Side-chain requirements for a nanobody against NHP2-like protein 1

The target is NHP2-like protein 1 from Cucurbitaceae, a member of a family of small RNA-binding proteins. The site considered here is a mostly helical surface, and the binder is a nanobody of 112 residues.

Target sequence: MTAEKVNPKAYPLADAQLTITILDLVQQAANYKQIKKGANEATKTLNRGISEFVVMAADTEPLEILLHLPLLAEDKNVPYVFVPSKQALGRACGVTRPVIACSVTTNEGSQLKSQIQQLKDAIEKLLI

Starting binder: EVQLVESGGGLVQAGGSLRLSCVASGIGANLDLMAWYRQPPGNERDWVATIYKSRTFYADSVKGRFTVSRDNAKNTLYLQMNSLEPEDTATYYCWDIMNDIWGQGTLVTVSS

Backbone model:
């Protein structure tokens, strides 16, 4: 493990503990079909106003293919965060391929609503 | 229906310049979030540049040589390519990221 290989533009980067929490919630959201996988799908959810938060992988090459997402998320007042590994994010999303970005989507009747809000609050503190 | 048409490609010698155009048409056409990709012969599409509102991002291989811009009055996205190298040879595509619409591409060939 070398933090020195993480692109500094992958800001904010979740620490190890927050990464575990994010990936666990992403996995639960995927089981409840509250996830959209892919940078393009994440972009659409932000534009449509249905994204609770966006997760991106800091080891994406080139990272710049993701960098419109932080800007769009800021314009839409949606929290966003980077995790270290696209392989881990893919596994959390329930697929066997890497996922470079995903969006956890709004569902007012979801059992995950409280957990999603707590995680949004944690992510927002990283962005202040 | 949104459509994108690229133009401006052609044959140019190394060190030369070209400007590509991508004209957007149709109901719902919007240039706020656009990208340029290129596909070298026999290879996959590679990201070149993205523009969102006033912010621009460039691949390391083109940074300093290529500039993306747009003219909203003409619904046109531009890619100014300077100091061209043979490695820039590719079909260039514009992409409307929000609508997930691609143009059909314009071929750029850079000779030694």
């Amino acid at each position: 493990m070398t933090a020195e290989k993480v692109n500094p533009k992958a800001y904010p980067l979740a620490d190890a503990q927050l990464t575990i929490t994010i990936l666990d919630l992403v996995q639960q959201a995927a089981n409840y079909k509250q996830i959209k996988k892919g940078a393009n799908e994440a972009t659409k959810t932000l534009n449509r106003g249905i994204s609770e938060f966006v997760v991106m992988a800091a080891d994406t090459e080139p990272l710049e293919i993701l960098l419109h997402l932080p800007l769009l998320a800021e314009d839409k007042n949606v929290p966003y965060v980077f995790v270290p590994s696209k392989q881990a994010l893919g596994r959390a999303c329930g697929v066997t391929r890497p996922v470079i970005a995903c969006s956890v989507t709004t569902n007012e009747g979801s059992q995950l609503k409280s957990q999603i809000q707590q995680l949004k609050d944690a992510i927002e503190k990283l962005l202040i | 229906e949104v459509q994108l048409v690229e133009s401006g490609g052609g044959l140019v010698q190394a060190g030369g310049s070209l400007r590509l155009s991508c004209v957007a048409s149709g109901i719902g056409a919007n240039l706020d979030l656009m990208a340029w990709y290129r596909q070298p012969p026999g290879n996959e599409r590679d990201w070149v540049a993205t523009i969102y509102k006033s912010r621009t991002f460039y691949a390391d291989s083109v940074k300093g040589r290529f500039t993306v811009s747009r003219d909203n009055a003409k619904n046109t996205l531009y890619l100014q390519m300077n100091s061209l190298e043979p490695e820039d040879t590719a079909t260039y595509y514009c992409w409307d990221i929000m609508n997930d619409i691609w143009g059909q591409g314009t071929l750029v060939t850079v000779s030694s």

One side of the target site presents the polar Asn40, Thr43, Lys44 and Asn47. The other runs from Pro62 to Asp75 and includes His68, Leu71 and Leu72. Numbering is sequential along each chain and follows no antibody convention.

All structures and outcomes described here are computed predictions, plausible but unverified by experiment. Each round changes the binder and compares it with the parent, the best design so far.

1. If Thr56 to Ile is introduced, the predicted verdict for binding is improvement. Neither side chain at this CDR2 position keeps a stable contact with the target, so the contacts do not explain the gain. Ile56 is carried forward.

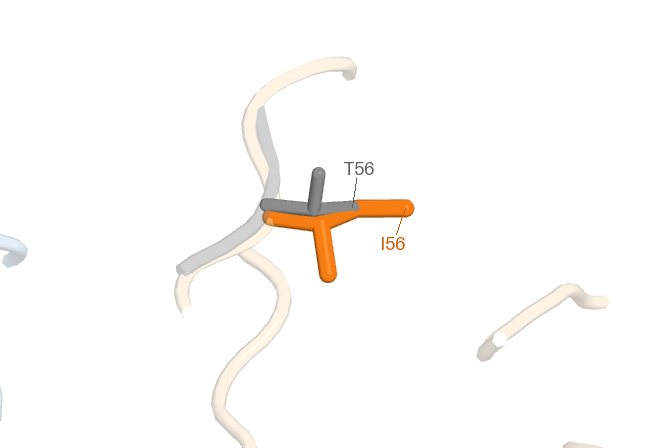
Thr56 to Ile, with the old side chain gray and the new one orange; target residues, blue in other close-ups, are too distant to appear. In every panel, a dashed line is a polar contact in that particular model; the text counts only contacts that most of the models share.

2. Together, Tyr52 to Met and Asp100 to Glu push predicted binding sharply downward. In the parent, Tyr52 of CDR2 lies against target Leu71, Leu72 and Asp75 and hydrogen-bonds to the last. Asp100 of CDR3 forms a salt bridge with target Lys44 and a hydrogen bond with target Asn40. The variant cannot be placed reliably, and the two effects cannot be separated.

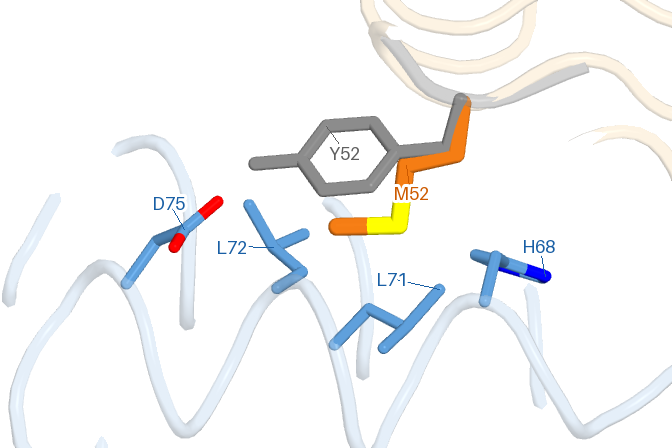
Tyr52 to Met, laid onto the parent's pose beside target His68, Leu71, Leu72 and Asp75.

3. Modelling Ile97 to Leu against the target places it about level with the parent. This CDR3 side chain shifts from target Thr43 to His68. Binder Thr50 also gains contact with that histidine, while binder Met98 leaves target Leu72. Gains and losses may roughly cancel, and the change is not kept.

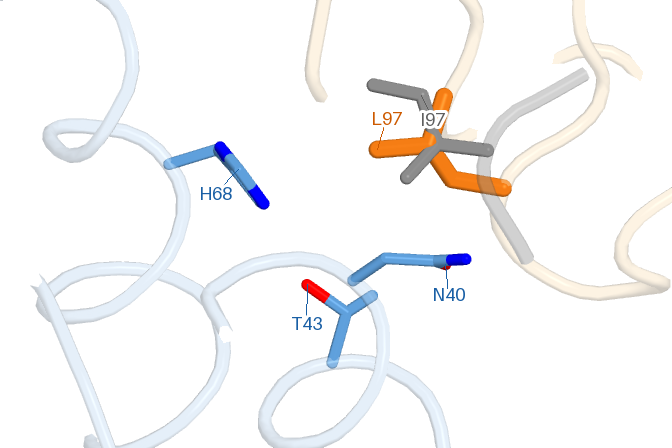
Ile97 to Leu, with target Asn40, Thr43 and His68.

4. If Leu33 to Phe and Phe57 to Tyr are introduced, binding is expected to be severely impaired. In the parent, Leu33 of CDR1 rests on target His68, and Phe57 of CDR2 covers target Glu64, Leu67 and Leu71. No dependable arrangement emerges for the variant. The added bulk or the new hydroxyl may fit poorly, but neither is tested alone.

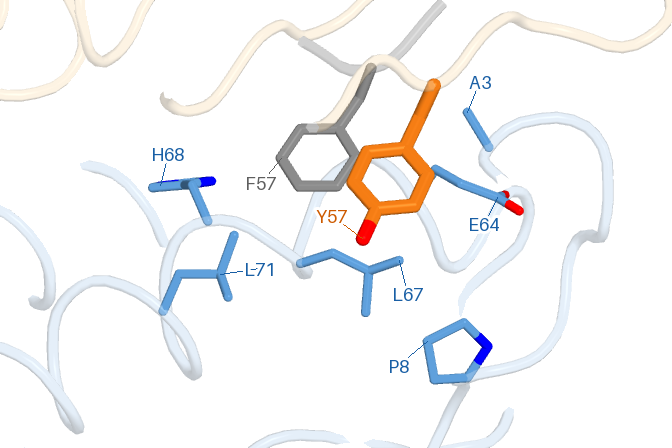
Phe57 to Tyr, with target residues including Glu64, Leu67, His68 and Leu71.

5. In essence, Thr50 to Pro with Tyr52 to Ala drives computed binding far downward, leaving the binder's position uncertain. The parent's Thr50, in CDR2, only grazes target His68, but proline could distort its strand. Alanine removes both the ring that covers the target leucines and the hydroxyl that reaches target Asp75. Either change could be responsible.

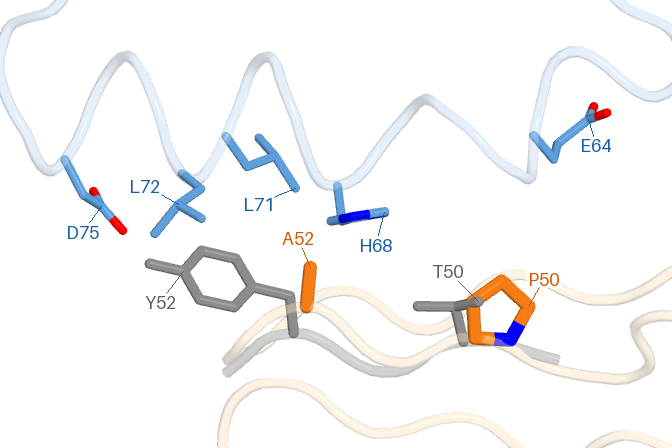
Thr50 to Pro and Tyr52 to Ala, superimposed on the parent's pose near target Glu64, His68, Leu71, Leu72 and Asp75.

6. Prediction places Tyr52 to Ile with Lys53 to His far below the parent. Lys53 of CDR2 normally forms a salt bridge with target Asp75, so both changes affect partners of one carboxylate. Isoleucine offers no side-chain hydrogen bond and histidine is mostly uncharged, which may explain why no well-defined complex results.

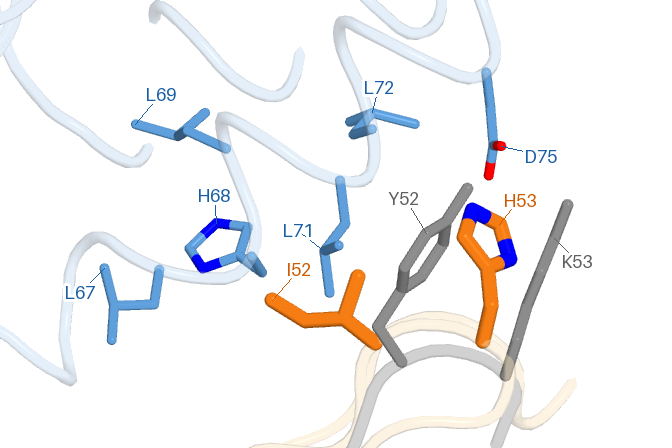
Tyr52 to Ile and Lys53 to His, laid onto the parent's pose by target residues including Leu71, Leu72 and Asp75.

7. If Tyr52 to Ile is introduced alone, the predicted verdict is severe impairment. The binder has no reliable placement even with its Lys53 intact. A branched hydrophobic side chain apparently cannot replace the tyrosine's combination of packing against the target leucines and bonding to target Asp75.

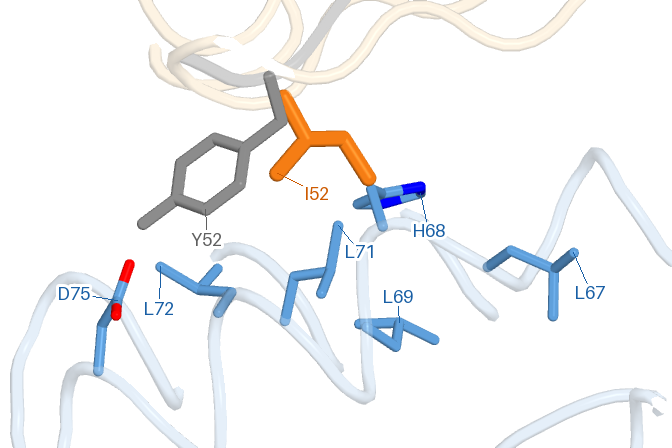
Tyr52 to Ile on the parent's pose, with target residues including His68, Leu71, Leu72 and Asp75.

8. Jointly, Ile97 to Leu and Met98 to Leu push predicted binding upward. In CDR3, Leu97 again trades target Thr43 for His68, while Leu98 keeps the methionine's contact with target Asn47 but not with Leu72. Since Leu97 alone is neutral in round 3, the gain seems to come from Leu98 or from the pairing, perhaps because leucine is less flexible than methionine. Both changes enter the parent.

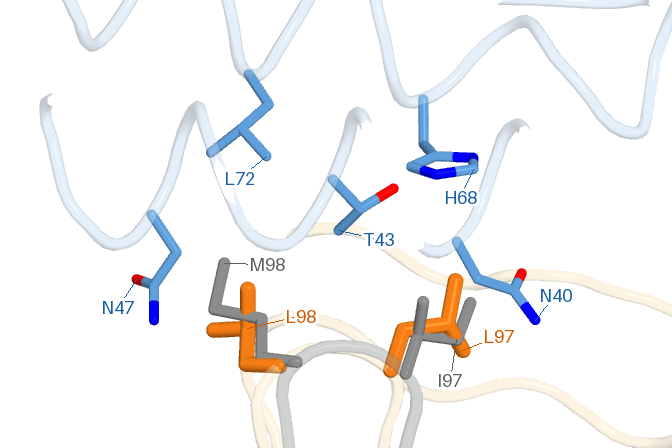
Ile97 to Leu and Met98 to Leu, with target Asn40, Thr43, Asn47, His68 and Leu72.

9. Modelling Tyr52 to Met by itself places it far below the parent. Methionine could in principle suit target Leu71 and Leu72, but it has no flat ring and no hydroxyl for target Asp75, and the complex becomes uncertain. The loss therefore occurs even without the Glu100 that accompanies it in round 2.

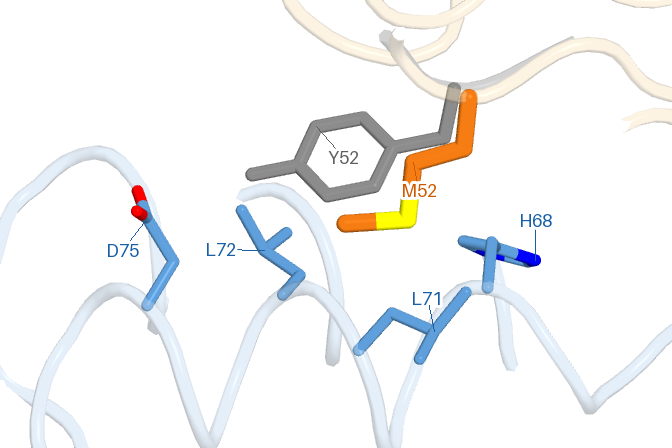
Tyr52 to Met, with target His68, Leu71, Leu72 and Asp75.

10. If Tyr52 to Asp and Trp95 to Gly are introduced, the expected result is much weaker binding. Aspartate would bring a negative charge beside target Asp75 and the neighbouring leucines, while glycine removes the CDR3 ring that leans on target Asn40. The variant has no trustworthy pose, so these explanations are inferred from the parent.

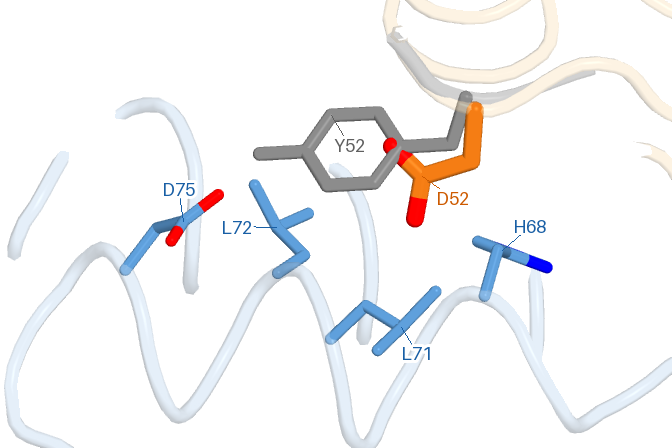
Tyr52 to Asp, overlaid on the parent's pose with target His68, Leu71, Leu72 and Asp75.

11. Basically, Ser54 to Asp with Asp100 to Glu pushes computed binding downward. Binder position 54, in CDR2, makes no lasting contact before or after. Glu100 keeps the salt bridge to target Lys44 but approaches target Glu41, and binder Asp60 nears target Glu64. Binder Trp95 also leaves target Asn40. These costs may outweigh new packing by binder Thr50 and Phe57 against target His68, although neither change is isolated.

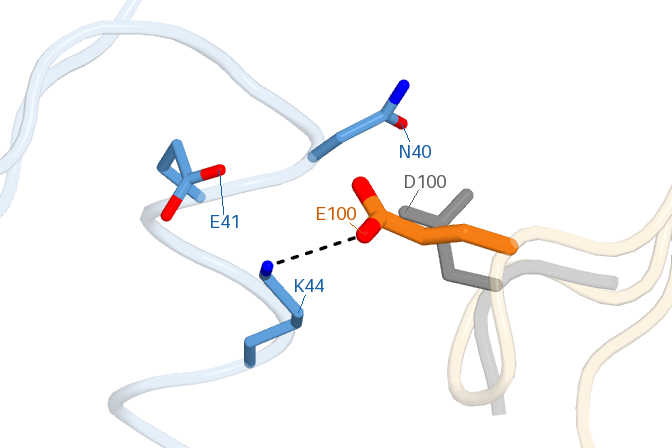
Asp100 to Glu, with target Asn40, Glu41 and Lys44.

12. Prediction places Leu97 to Pro with Asp100 to Glu below the parent. Proline gives up target His68 and only brushes target Asn40 and Lys44. As in round 11, Glu100 keeps its salt bridge, binder Thr50 and Phe57 reach target His68, and the same two pairs of acidic residues draw close. The recurrence suggests a cost from the longer acid, though proline may contribute.

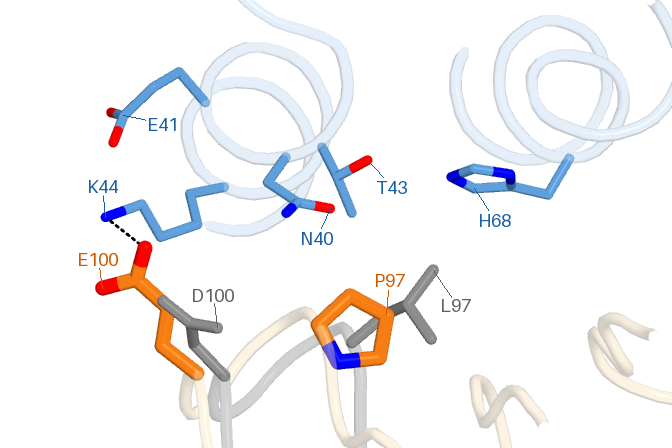
Leu97 to Pro and Asp100 to Glu, with target Asn40, Glu41, Thr43, Lys44 and His68.

13. If Leu33 to Phe and Tyr52 to Phe are introduced, the computed verdict is a large loss of binding, with no settled placement. Phe52 retains the ring but lacks the hydroxyl for target Asp75. Phe33, also present in round 4, may crowd target His68, so the loss cannot be assigned to the hydroxyl alone.

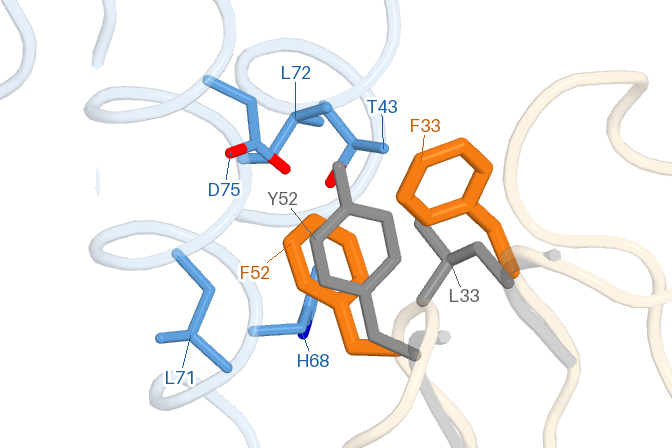
Leu33 to Phe and Tyr52 to Phe, laid onto the parent's pose with target Thr43, His68, Leu71, Leu72 and Asp75.

14. On its own, Tyr52 to Trp sends predicted binding steeply downward. Tryptophan still lies against target Leu71, Leu72 and Asp75, but the hydrogen bond to the aspartate disappears. Aromatic packing thus seems insufficient. Together with the other replacements, this suggests that the site needs both the shape of tyrosine and its hydroxyl.

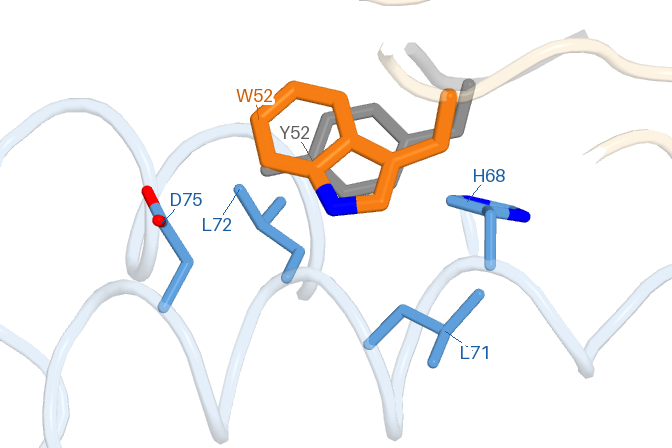
Tyr52 to Trp, with target His68, Leu71, Leu72 and Asp75.

15. Modelling Trp95 to Ser with Asn99 to Tyr places the pair above the parent. Ser95 gives up target Asn40, and Tyr99 just reaches target Asn47, whereas Asn99 has no regular partner. Target His68 gains packing from binder Thr50 and Phe57 while losing it from Leu97. The benefit may therefore reflect a resettling of the interface, and neither CDR3 change can be credited alone. Both are carried forward.

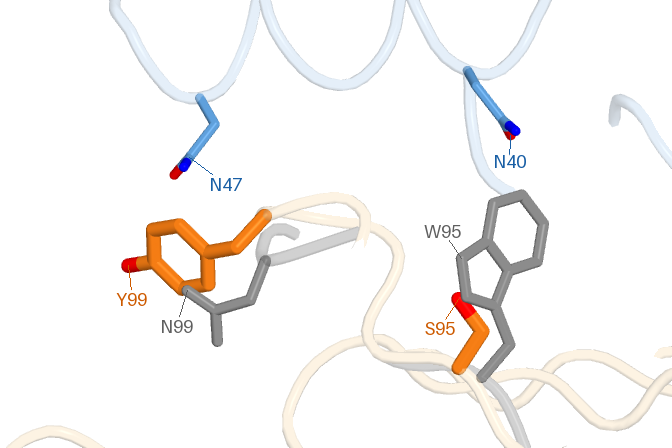
Trp95 to Ser and Asn99 to Tyr, with target Asn40 and Asn47.

16. If Leu97 to Gly and Tyr99 to Asn are introduced, the predicted verdict is impairment. Leu97 lightly touches target Asn40, Thr43, Lys44 and His68, of which glycine reaches only Thr43. Either residue at binder position 99 skims target Asn47. Lost light contacts or a more flexible loop could matter, as could removal of the tyrosine, and the parent stands.

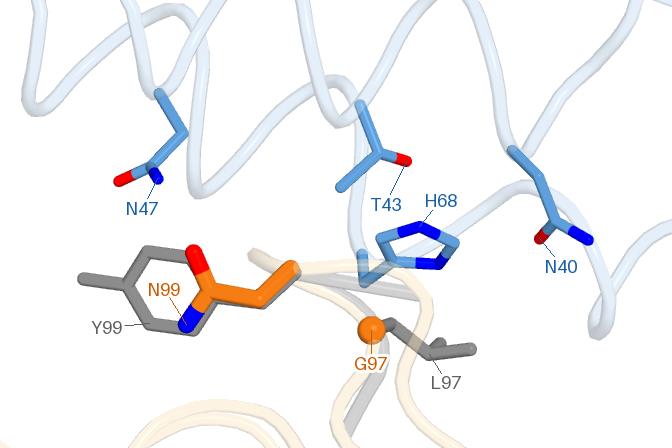
Leu97 to Gly and Tyr99 to Asn, with target Asn40, Thr43, Asn47 and His68.

The best design is that of round 15, which carries Thr56 to Ile, Trp95 to Ser, Ile97 to Leu, Met98 to Leu and Asn99 to Tyr. It is predicted to bind far better than the starting binder, and its interface is modelled with confidence.

Final binder: EVQLVESGGGLVQAGGSLRLSCVASGIGANLDLMAWYRQPPGNERDWVATIYKSRIFYADSVKGRFTVSRDNAKNTLYLQMNSLEPEDTATYYCSDLLYDIWGQGTLVTVSS

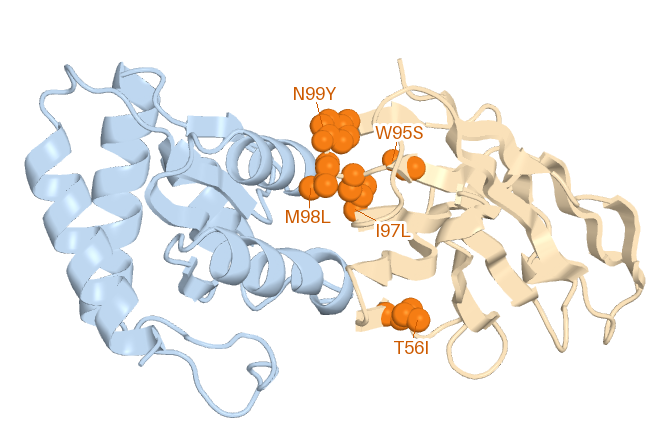
The final complex, with the target pale blue, the binder pale orange and side chains that differ from the start as orange spheres.

The predictions favor, above all, tyrosine at binder position 52, covering target Leu71 and Leu72 and hydrogen-bonding to target Asp75, which also pairs with binder Lys53. Around it, binder Leu33, Thr50 and Phe57 meet target His68, binder Arg55 and Phe57 lie on target Leu71, and framework Trp47 covers target Pro62, Glu64 and Ile65. None of these supporting residues is tested singly. In CDR3, the favored arrangement has Leu98 against target Asn47, with a backbone hydrogen bond, and the short Asp100 paired with target Lys44. Binder Ile56 and the Ser95 and Tyr99 pair are favored despite little direct contact.

The clearest thing to avoid is replacing binder Tyr52. On the weaker evidence of paired changes, the predictions also disfavor phenylalanine at binder position 33, proline or glycine at 97, and a longer acid at 100 that approaches target Glu41.